The target is a DUF4404 domain-containing protein from Chlorobiaceae, shown here as what may be a single domain.

Target sequence: MEKQKLQELLEELHKELEQTSAVDESTTERLEALKADIGRFVKNEASLEECDEGFQENLRDAVSDFEVQHPKLSMAIQYVLDNLARMGF

The site is mostly helical. It includes the target's Leu9, Pro71, Met75, Ala76 and Tyr79 and the loop residue Val68, along with charged residues such as Lys5, Glu12, Glu67, Lys72 and Asp82.

The starting design is a minibinder of 89 residues: MSEELRKLFERYARYSMRAYIRAERRARRRGEKASISEEQIKEIAKELVDFIARREKVIESEEELEEAFNLALEVMKEEYEEYLRELEA

Predicted starting complex, target first:
């Protein structure tokens, strides 16, 4: 089911973010903000229907923020964005 | 492999390679020497195909995996060659 797939993707992304080491303070702050934002859905504190434009914009910003130092992470985030779009978000 | 699945791999191959190209472009703007070898592109394509195949759950054969890899590699090499031509202009 597409909703279950998205939940699994967010859980995997959250886990990858928890295991990602930042090389500087600004990257650390952006990493922590993204982990918290995604964590709301992973911990069932928010439903997937609450993936609003603000959440999606945060993901787009993260793609840009991490592309230099973490290209693989950046691709994984884009994959999440595309799956949100396929579900009509 | 279905036409829908081919389009999926083409999209992510293009996106993924463009992310690596953006990282190289930023490194060059900082004055750094940066390039991506053909062997590195092959590794990127392999990692992408493994990532997508694991999550789309519609690829069930080694033939489909090999087809997806060859497609991703072709797209990525084309993207990087186009970027290199832009550098020469």
């Amino acid at each position: 089911m597409e909703k279950q797939k998205l939940q699994e993707l967010l859980e995997e992304l959250h886990k990858e973010l928890e295991q990602t080491s930042a090389v500087d303070e600004s990257t650390t702050e952006r990493l922590e903000a993204l982990k918290a934002d995604i964590g709301r859905f992973v911990k069932n504190e928010a439903s997937l229907e609450e993936c609003d434009e603000g959440f999606q914009e945060n993901l787009r910003d993260a793609v840009s923020d991490f592309e230099v130092q973490h290209p693989k992470l950046s691709m994984a985030i884009q994959y999440v964005l595309d799956n949100l779009a396929r579900m009509g978000f | 492999m279905s036409e829908e699945l081919r389009k999926l791999f083409e999209r992510y191959a293009r996106y993924s390679m463009r992310a690596y190209i953006r990282a190289e472009r930023r490194a060059r703007r900082r004055g750094e020497k940066a390039s991506i070898s053909e062997e590195q592109i092959k590794e990127i394509a392999k990692e992408l195909v493994d990532f997508i195949a694991r999550r789309e759950k519609v690829i069930e054969s080694e033939e489909e995996l090999e087809e997806a890899f060859n497609l991703a590699l072709e797209v990525m090499k084309e993207e990087y060659e186009e970027y290199l031509r832009e550098l020469e202009a």

All structures and binding effects here come from computation, not measurement. Each candidate carries replacements in the binder and is compared with the baseline, the best design so far.

The binder's Tyr15, in helix 1, hydrogen-bonds to the target's Ser74 and rests on Met75 and Gln78. Its Arg55, in helix 2, lies against the target's Leu9 and Tyr79 and pairs with Glu12. Would tyrosine 15 to isoleucine, with arginine 55 to valine, be a step backward? No, the prediction is a step forward, and both are kept. Ile15 only grazes the target's Gln78 and Asp82, while Val55 meets Leu9 and Glu12. The binder's Arg54 takes over the salt bridge to Glu12, though its Glu56 loses one to the target's Arg86. Compact nonpolar side chains may fit better, but neither replacement can be credited alone.

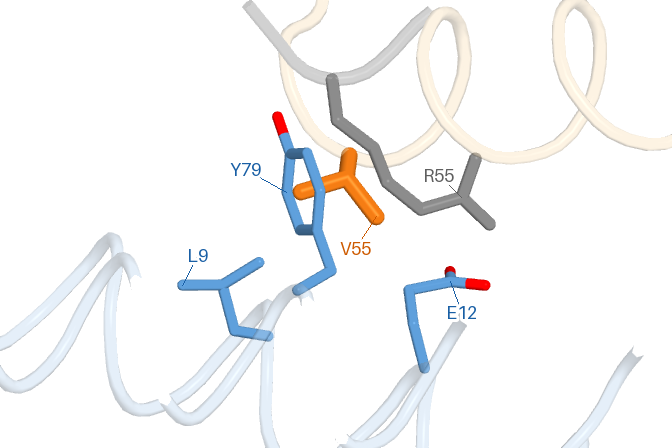
Arginine 55 to valine beside the target's Leu9, Glu12 and Tyr79, with the old side chain gray, the new one orange and target residues blue. Here and below, any dashes link polar atoms that lie close in one sampled model; the discussion ignores those that don't recur across predictions.

Ala23, in helix 1, rests on the target's Val68. How would you rate alanine 23 to glycine? Beneficial, by prediction, so it joins the baseline. Gly23 hardly reaches Val68, and the contacts do not explain the gain.

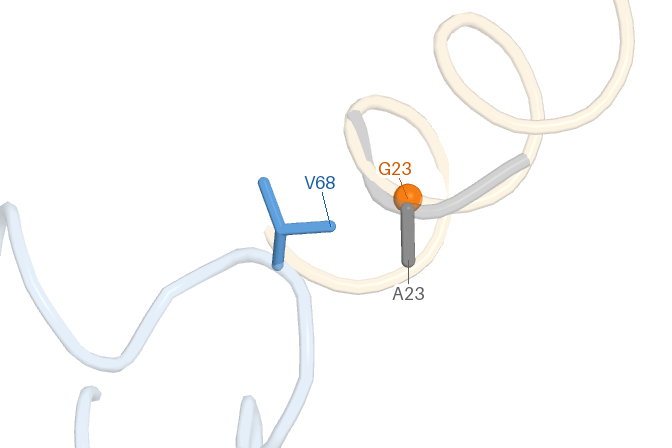
Alanine 23 to glycine, with the target's Val68.

Leu8, in helix 1, just brushes the target's Tyr79. Does leucine 8 to glutamate weaken binding? Yes, severely in the prediction, and it is dropped. No reliable bound arrangement emerges. A charge may be poorly tolerated beside the aromatic ring, or may unsettle the binder's own fold.

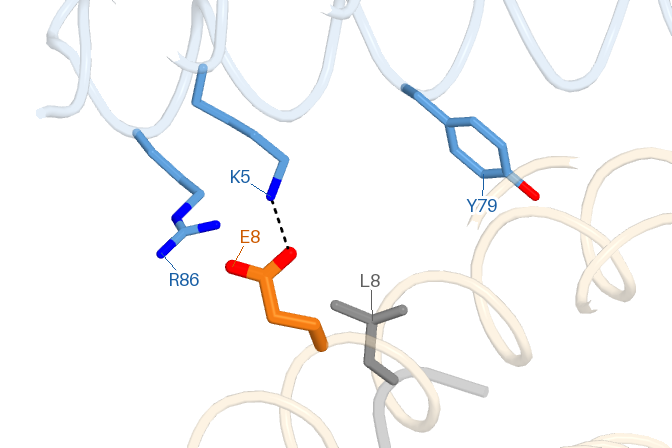
Leucine 8 to glutamate, with the target's Lys5, Tyr79 and Arg86.

Ser16, in helix 1, makes faint contact with the target's Met75. Suppose we change serine 16 to leucine: gain, loss or no real change? A predicted gain, which is carried forward. Leu16 sits against the target's Pro71 and Met75, and the binder's Ile15 now reaches Met75 too. Leucine probably covers nonpolar surface that serine left open.

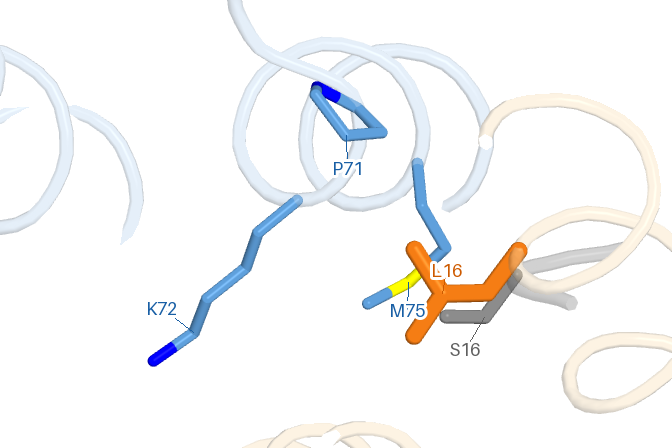
Serine 16 to leucine, with the target's Pro71, Lys72 and Met75.

The binder's loop residue Lys57 forms a salt bridge with the target's Glu8. Would lysine 57 to isoleucine set the binder back? No, the prediction is more like standing still, and the baseline stays. Ile57 holds no lasting target contact, suggesting that this peripheral bridge adds little.

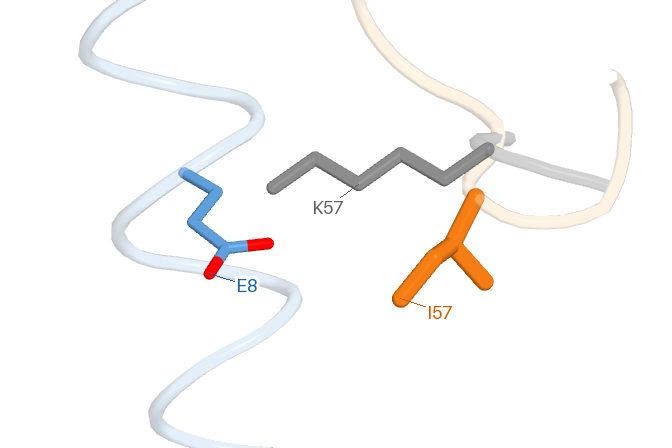
Lysine 57 to isoleucine, with the target's Glu8.

Ala19, in helix 1, touches the target's Pro71. What is your verdict on alanine 19 to asparagine? Helpful, as modelled, and it is kept. Asn19 contacts the target's Glu67 and Pro71 and hydrogen-bonds to the Pro71 backbone. Its amide likely supplies a polar anchor that a methyl group cannot.

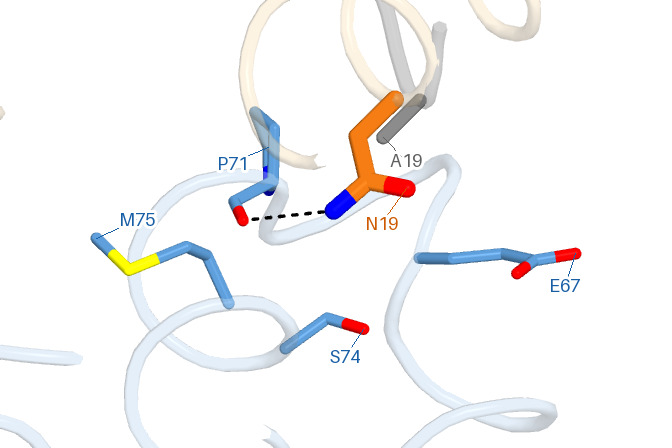
Alanine 19 to asparagine, with the target's Glu67, Pro71, Ser74 and Met75.

Tyr12, in helix 1, lies across the target's Met75, Tyr79 and Asp82, hydrogen-bonding to the last. Glu47, in helix 2, touches the target's Lys72. Does tyrosine 12 to lysine, with glutamate 47 to serine, weaken binding? Yes, predicted binding falls sharply, and both are discarded. Ser47 hydrogen-bonds to Lys72, and Lys12 still meets Met75 and Tyr79 but not Asp82. The binder's Arg11, Ile15 and Asn19 also lose interactions. Removing the ring may loosen helix 1, although Ser47 could share the blame.

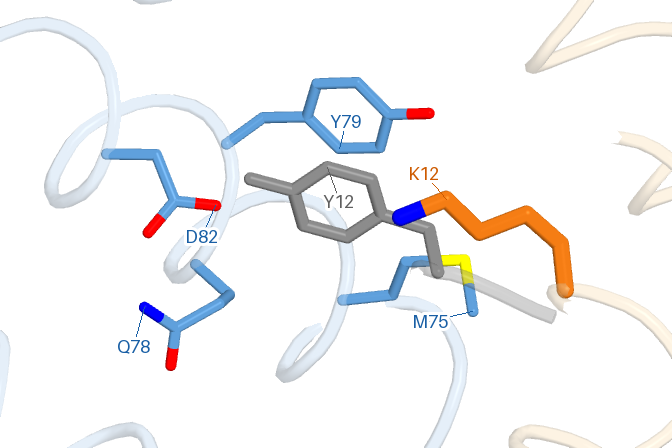
Tyrosine 12 to lysine, with the target's Met75, Gln78, Tyr79 and Asp82.

Arg22, in helix 1, leans on the target's Glu67 and forms a salt bridge with it. With arginine 22 to lysine, does binding gain, lose or hold steady? It is expected to hold steady, so arginine stays. Lys22 makes the same contacts, and either positive side chain seems to serve.

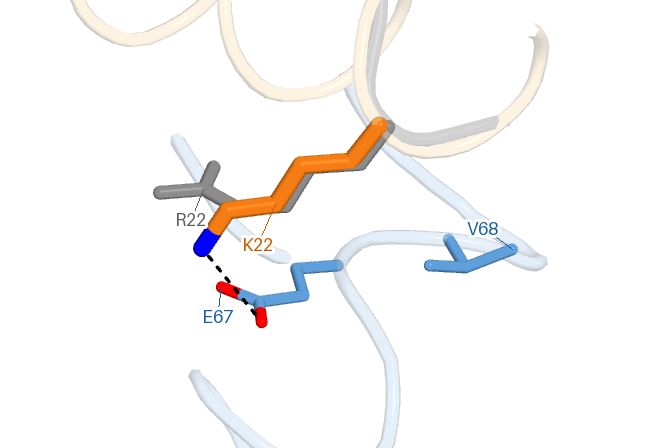
Arginine 22 to lysine, with the target's Glu67 and Val68.

Arg11, in helix 1, pairs with the target's Asp82. Would arginine 11 to tyrosine be a step backward? No, computed binding stays about level, and the baseline stands. Tyr11 merely skims Asp82, so the salt bridge appears dispensable.

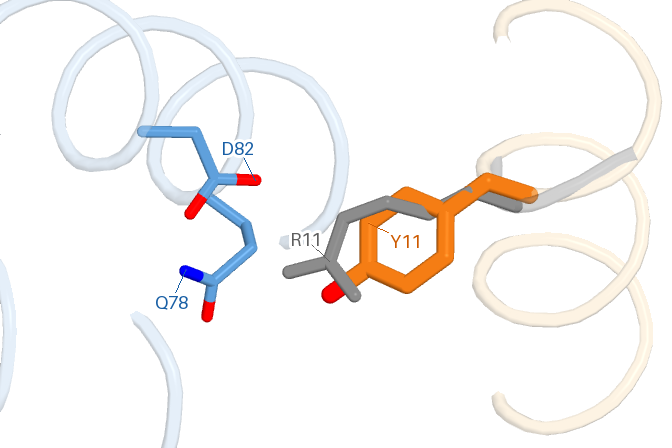
Arginine 11 to tyrosine, with the target's Gln78 and Asp82.

The binder's Ile15 touches the target's Met75, and its Phe51, in helix 2, covers Met75, Ala76 and Tyr79. How would you rate isoleucine 15 to glutamate, with phenylalanine 51 to isoleucine? Harmful, by prediction, and neither is kept. Glu15 sits near the target's similarly charged Asp82, while Ile51 contacts only Lys72. The binder's Arg54 also loses its bridge to the target's Glu16. Repulsion and lost nonpolar coverage could both contribute.

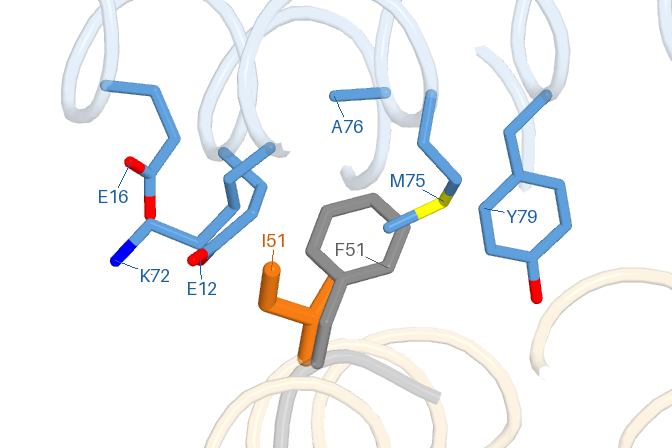
Phenylalanine 51 to isoleucine, with target residues including Lys72, Met75, Ala76 and Tyr79.

Glu56, in helix 2, forms a salt bridge with the target's Lys5 and a hydrogen bond with Tyr79. Does glutamate 56 to tryptophan weaken binding? Yes, it is predicted to, so glutamate stays. Trp56 lies against both residues and still hydrogen-bonds to Tyr79. The added surface apparently cannot make up for the lost charge pair.

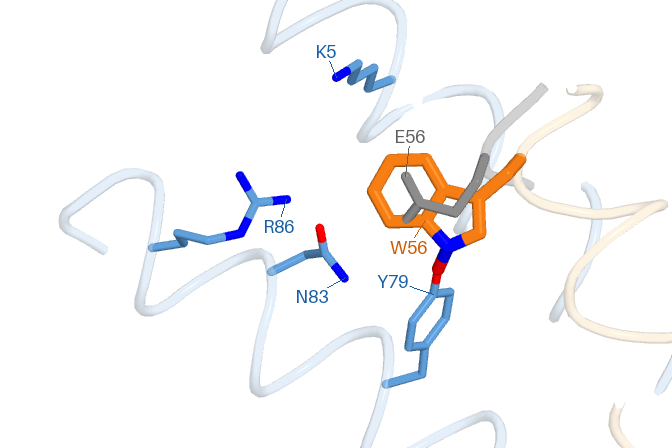
Glutamate 56 to tryptophan, with the target's Lys5, Tyr79, Asn83 and Arg86.

Ile52, in helix 2, rests against the target's Tyr79. Say we try isoleucine 52 to leucine: gain, loss or no real change? No real change is predicted, and it is not adopted. Leu52 keeps the contact, though the binder's Arg54 eases away from the target's Glu12. Similar size and nonpolar character probably suffice.

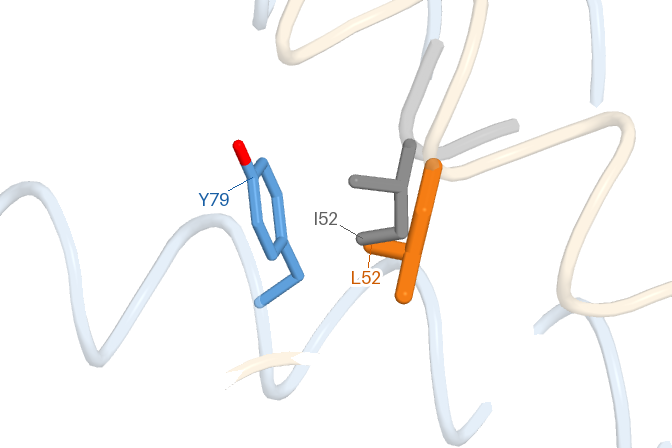
Isoleucine 52 to leucine, with the target's Tyr79.

The binder's Glu60, in a loop, has no persistent target contact. Would glutamate 60 to serine set the binder back? No, modelled binding is about the same, and the baseline remains. Ser60 also stays clear, which likely explains the result, and a new contact between the binder's Phe51 and the target's Glu16 brings no evident benefit.

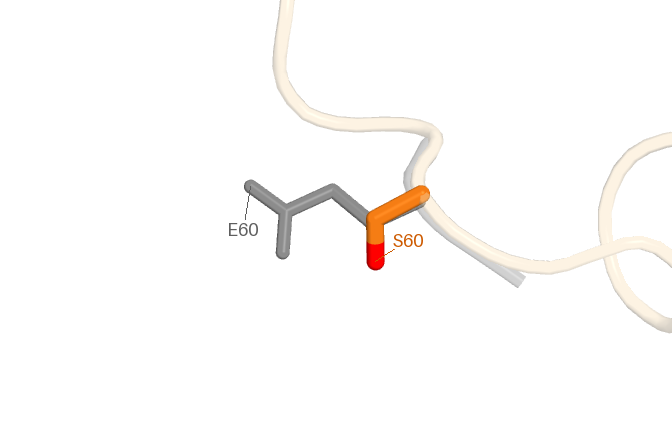
Glutamate 60 to serine, with no target residue near enough to draw.

The binder's Arg11 pairs with the target's Asp82, and its Leu16 contacts Pro71, Lys72 and Met75. How would you judge arginine 11 to leucine, with leucine 16 to alanine? Very harmful in the prediction, and both are dropped. Leu11 has no stable partner, and Ala16 reaches only Met75. The binder's Tyr12 and Ile15 lose Met75, and its Asn19 loses the target's Glu67. Since position 11 tolerated tyrosine, shrinking Leu16 is the likelier cause, though this is not isolated.

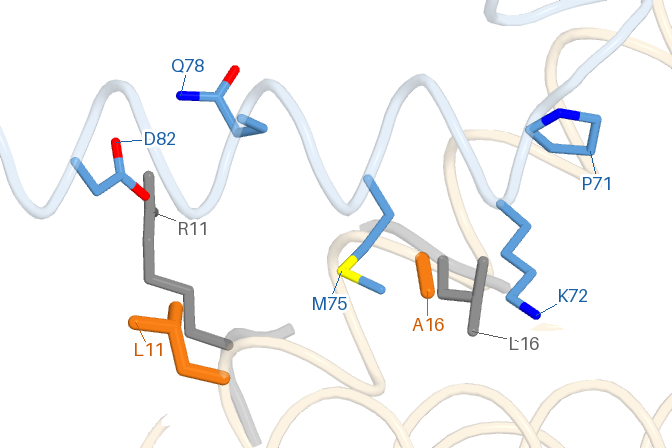
Leucine 16 to alanine and arginine 11 to leucine, with the target's Pro71, Lys72, Met75, Gln78 and Asp82.

The binder's Leu16 sits on the target's Pro71, Lys72 and Met75, and its Leu48, in helix 2, also touches Met75. Does leucine 16 to phenylalanine, with leucine 48 to isoleucine, weaken binding? Yes, greatly, as computed, so both leucines stay. Ile48 retains Met75, while Phe16 trades Lys72 for the target's Glu67. The binder's Tyr20 gains contacts, but its Ile15 leaves Met75 and its Asn19 loses the backbone hydrogen bond. The bulky ring may displace helix 1, though Ile48 could also contribute.

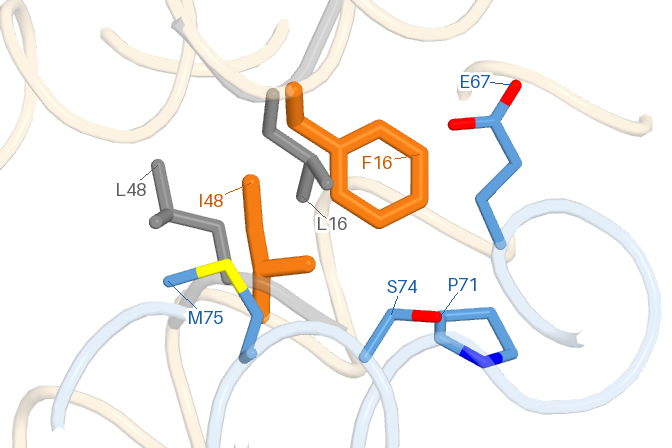
Leucine 16 to phenylalanine and leucine 48 to isoleucine, with the old binder overlaid on the new pose beside the target's Glu67, Pro71, Ser74 and Met75.

The binder's Leu48 and Ile52 touch the target's Met75 and Tyr79, respectively. Given leucine 48 to lysine and isoleucine 52 to alanine, is there a gain, a loss or no real change? A large predicted loss, and both are discarded. The binder finds no dependable placement. Adding charge while removing bulk plausibly disrupts the nonpolar center of the interface.

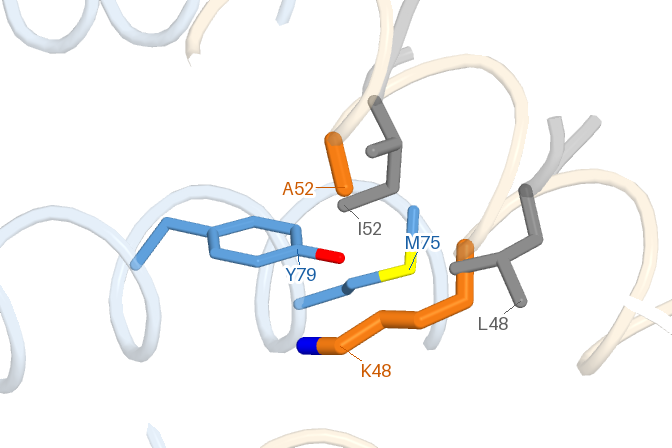
Leucine 48 to lysine and isoleucine 52 to alanine, with the target's Met75 and Tyr79.

The binder's Tyr12 spans the target's Met75, Tyr79 and Asp82, hydrogen-bonding to Asp82, while its Tyr20, in helix 1, rests on Pro71. Would tyrosine 12 to glycine, with tyrosine 20 to phenylalanine, be a step backward? Yes, predicted binding worsens, and neither is kept. Phe20 preserves its contact, but Gly12 scarcely reaches Met75. Losing Tyr12 is the likelier cause, consistent with the earlier lysine candidate.

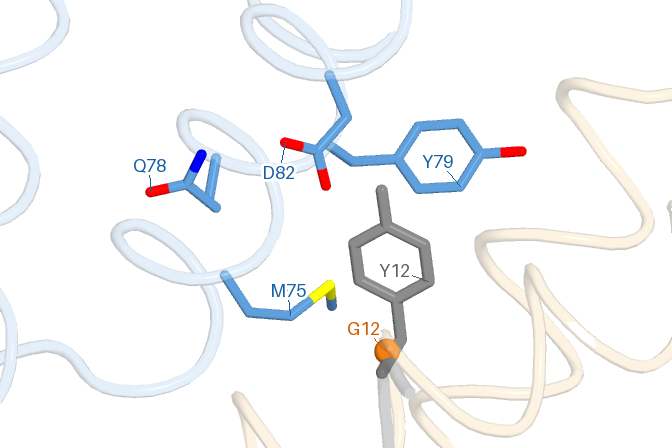
Tyrosine 12 to glycine, with the target's Met75, Gln78, Tyr79 and Asp82.

The best design carries Ile15, Leu16, Asn19, Gly23 and Val55. It has a confidently modelled interface and is predicted to bind far better than the start.

Final sequence: MSEELRKLFERYARILMRNYIRGERRARRRGEKASISEEQIKEIAKELVDFIARVEKVIESEEELEEAFNLALEVMKEEYEEYLRELEA

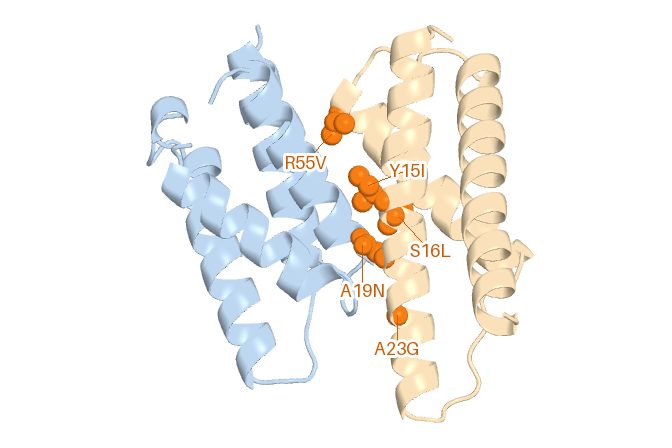
The final complex, with the target pale blue, the binder pale orange and side chains that differ from the start as orange spheres.

For this target, the predictions favor nonpolar coverage of Pro71, Met75 and Tyr79. On the binder, that means leucine at 8 and 16, isoleucine or leucine at 52, and, judging from paired replacements, Tyr12, Ile15, Leu48, Phe51 and Val55. They also favor Asn19 bonding to the target's backbone, Glu56 facing the target's Lys5, and glycine at 23. Arginine and lysine serve equally at binder position 22, and positions 11, 57 and 60 each tolerate a replacement. They argue against glutamate at 8 and tryptophan at 56 and, less certainly, against charges at 12, 15 or 48, shrinking 12, 51 or 52, and making 16 much smaller or bulkier than leucine.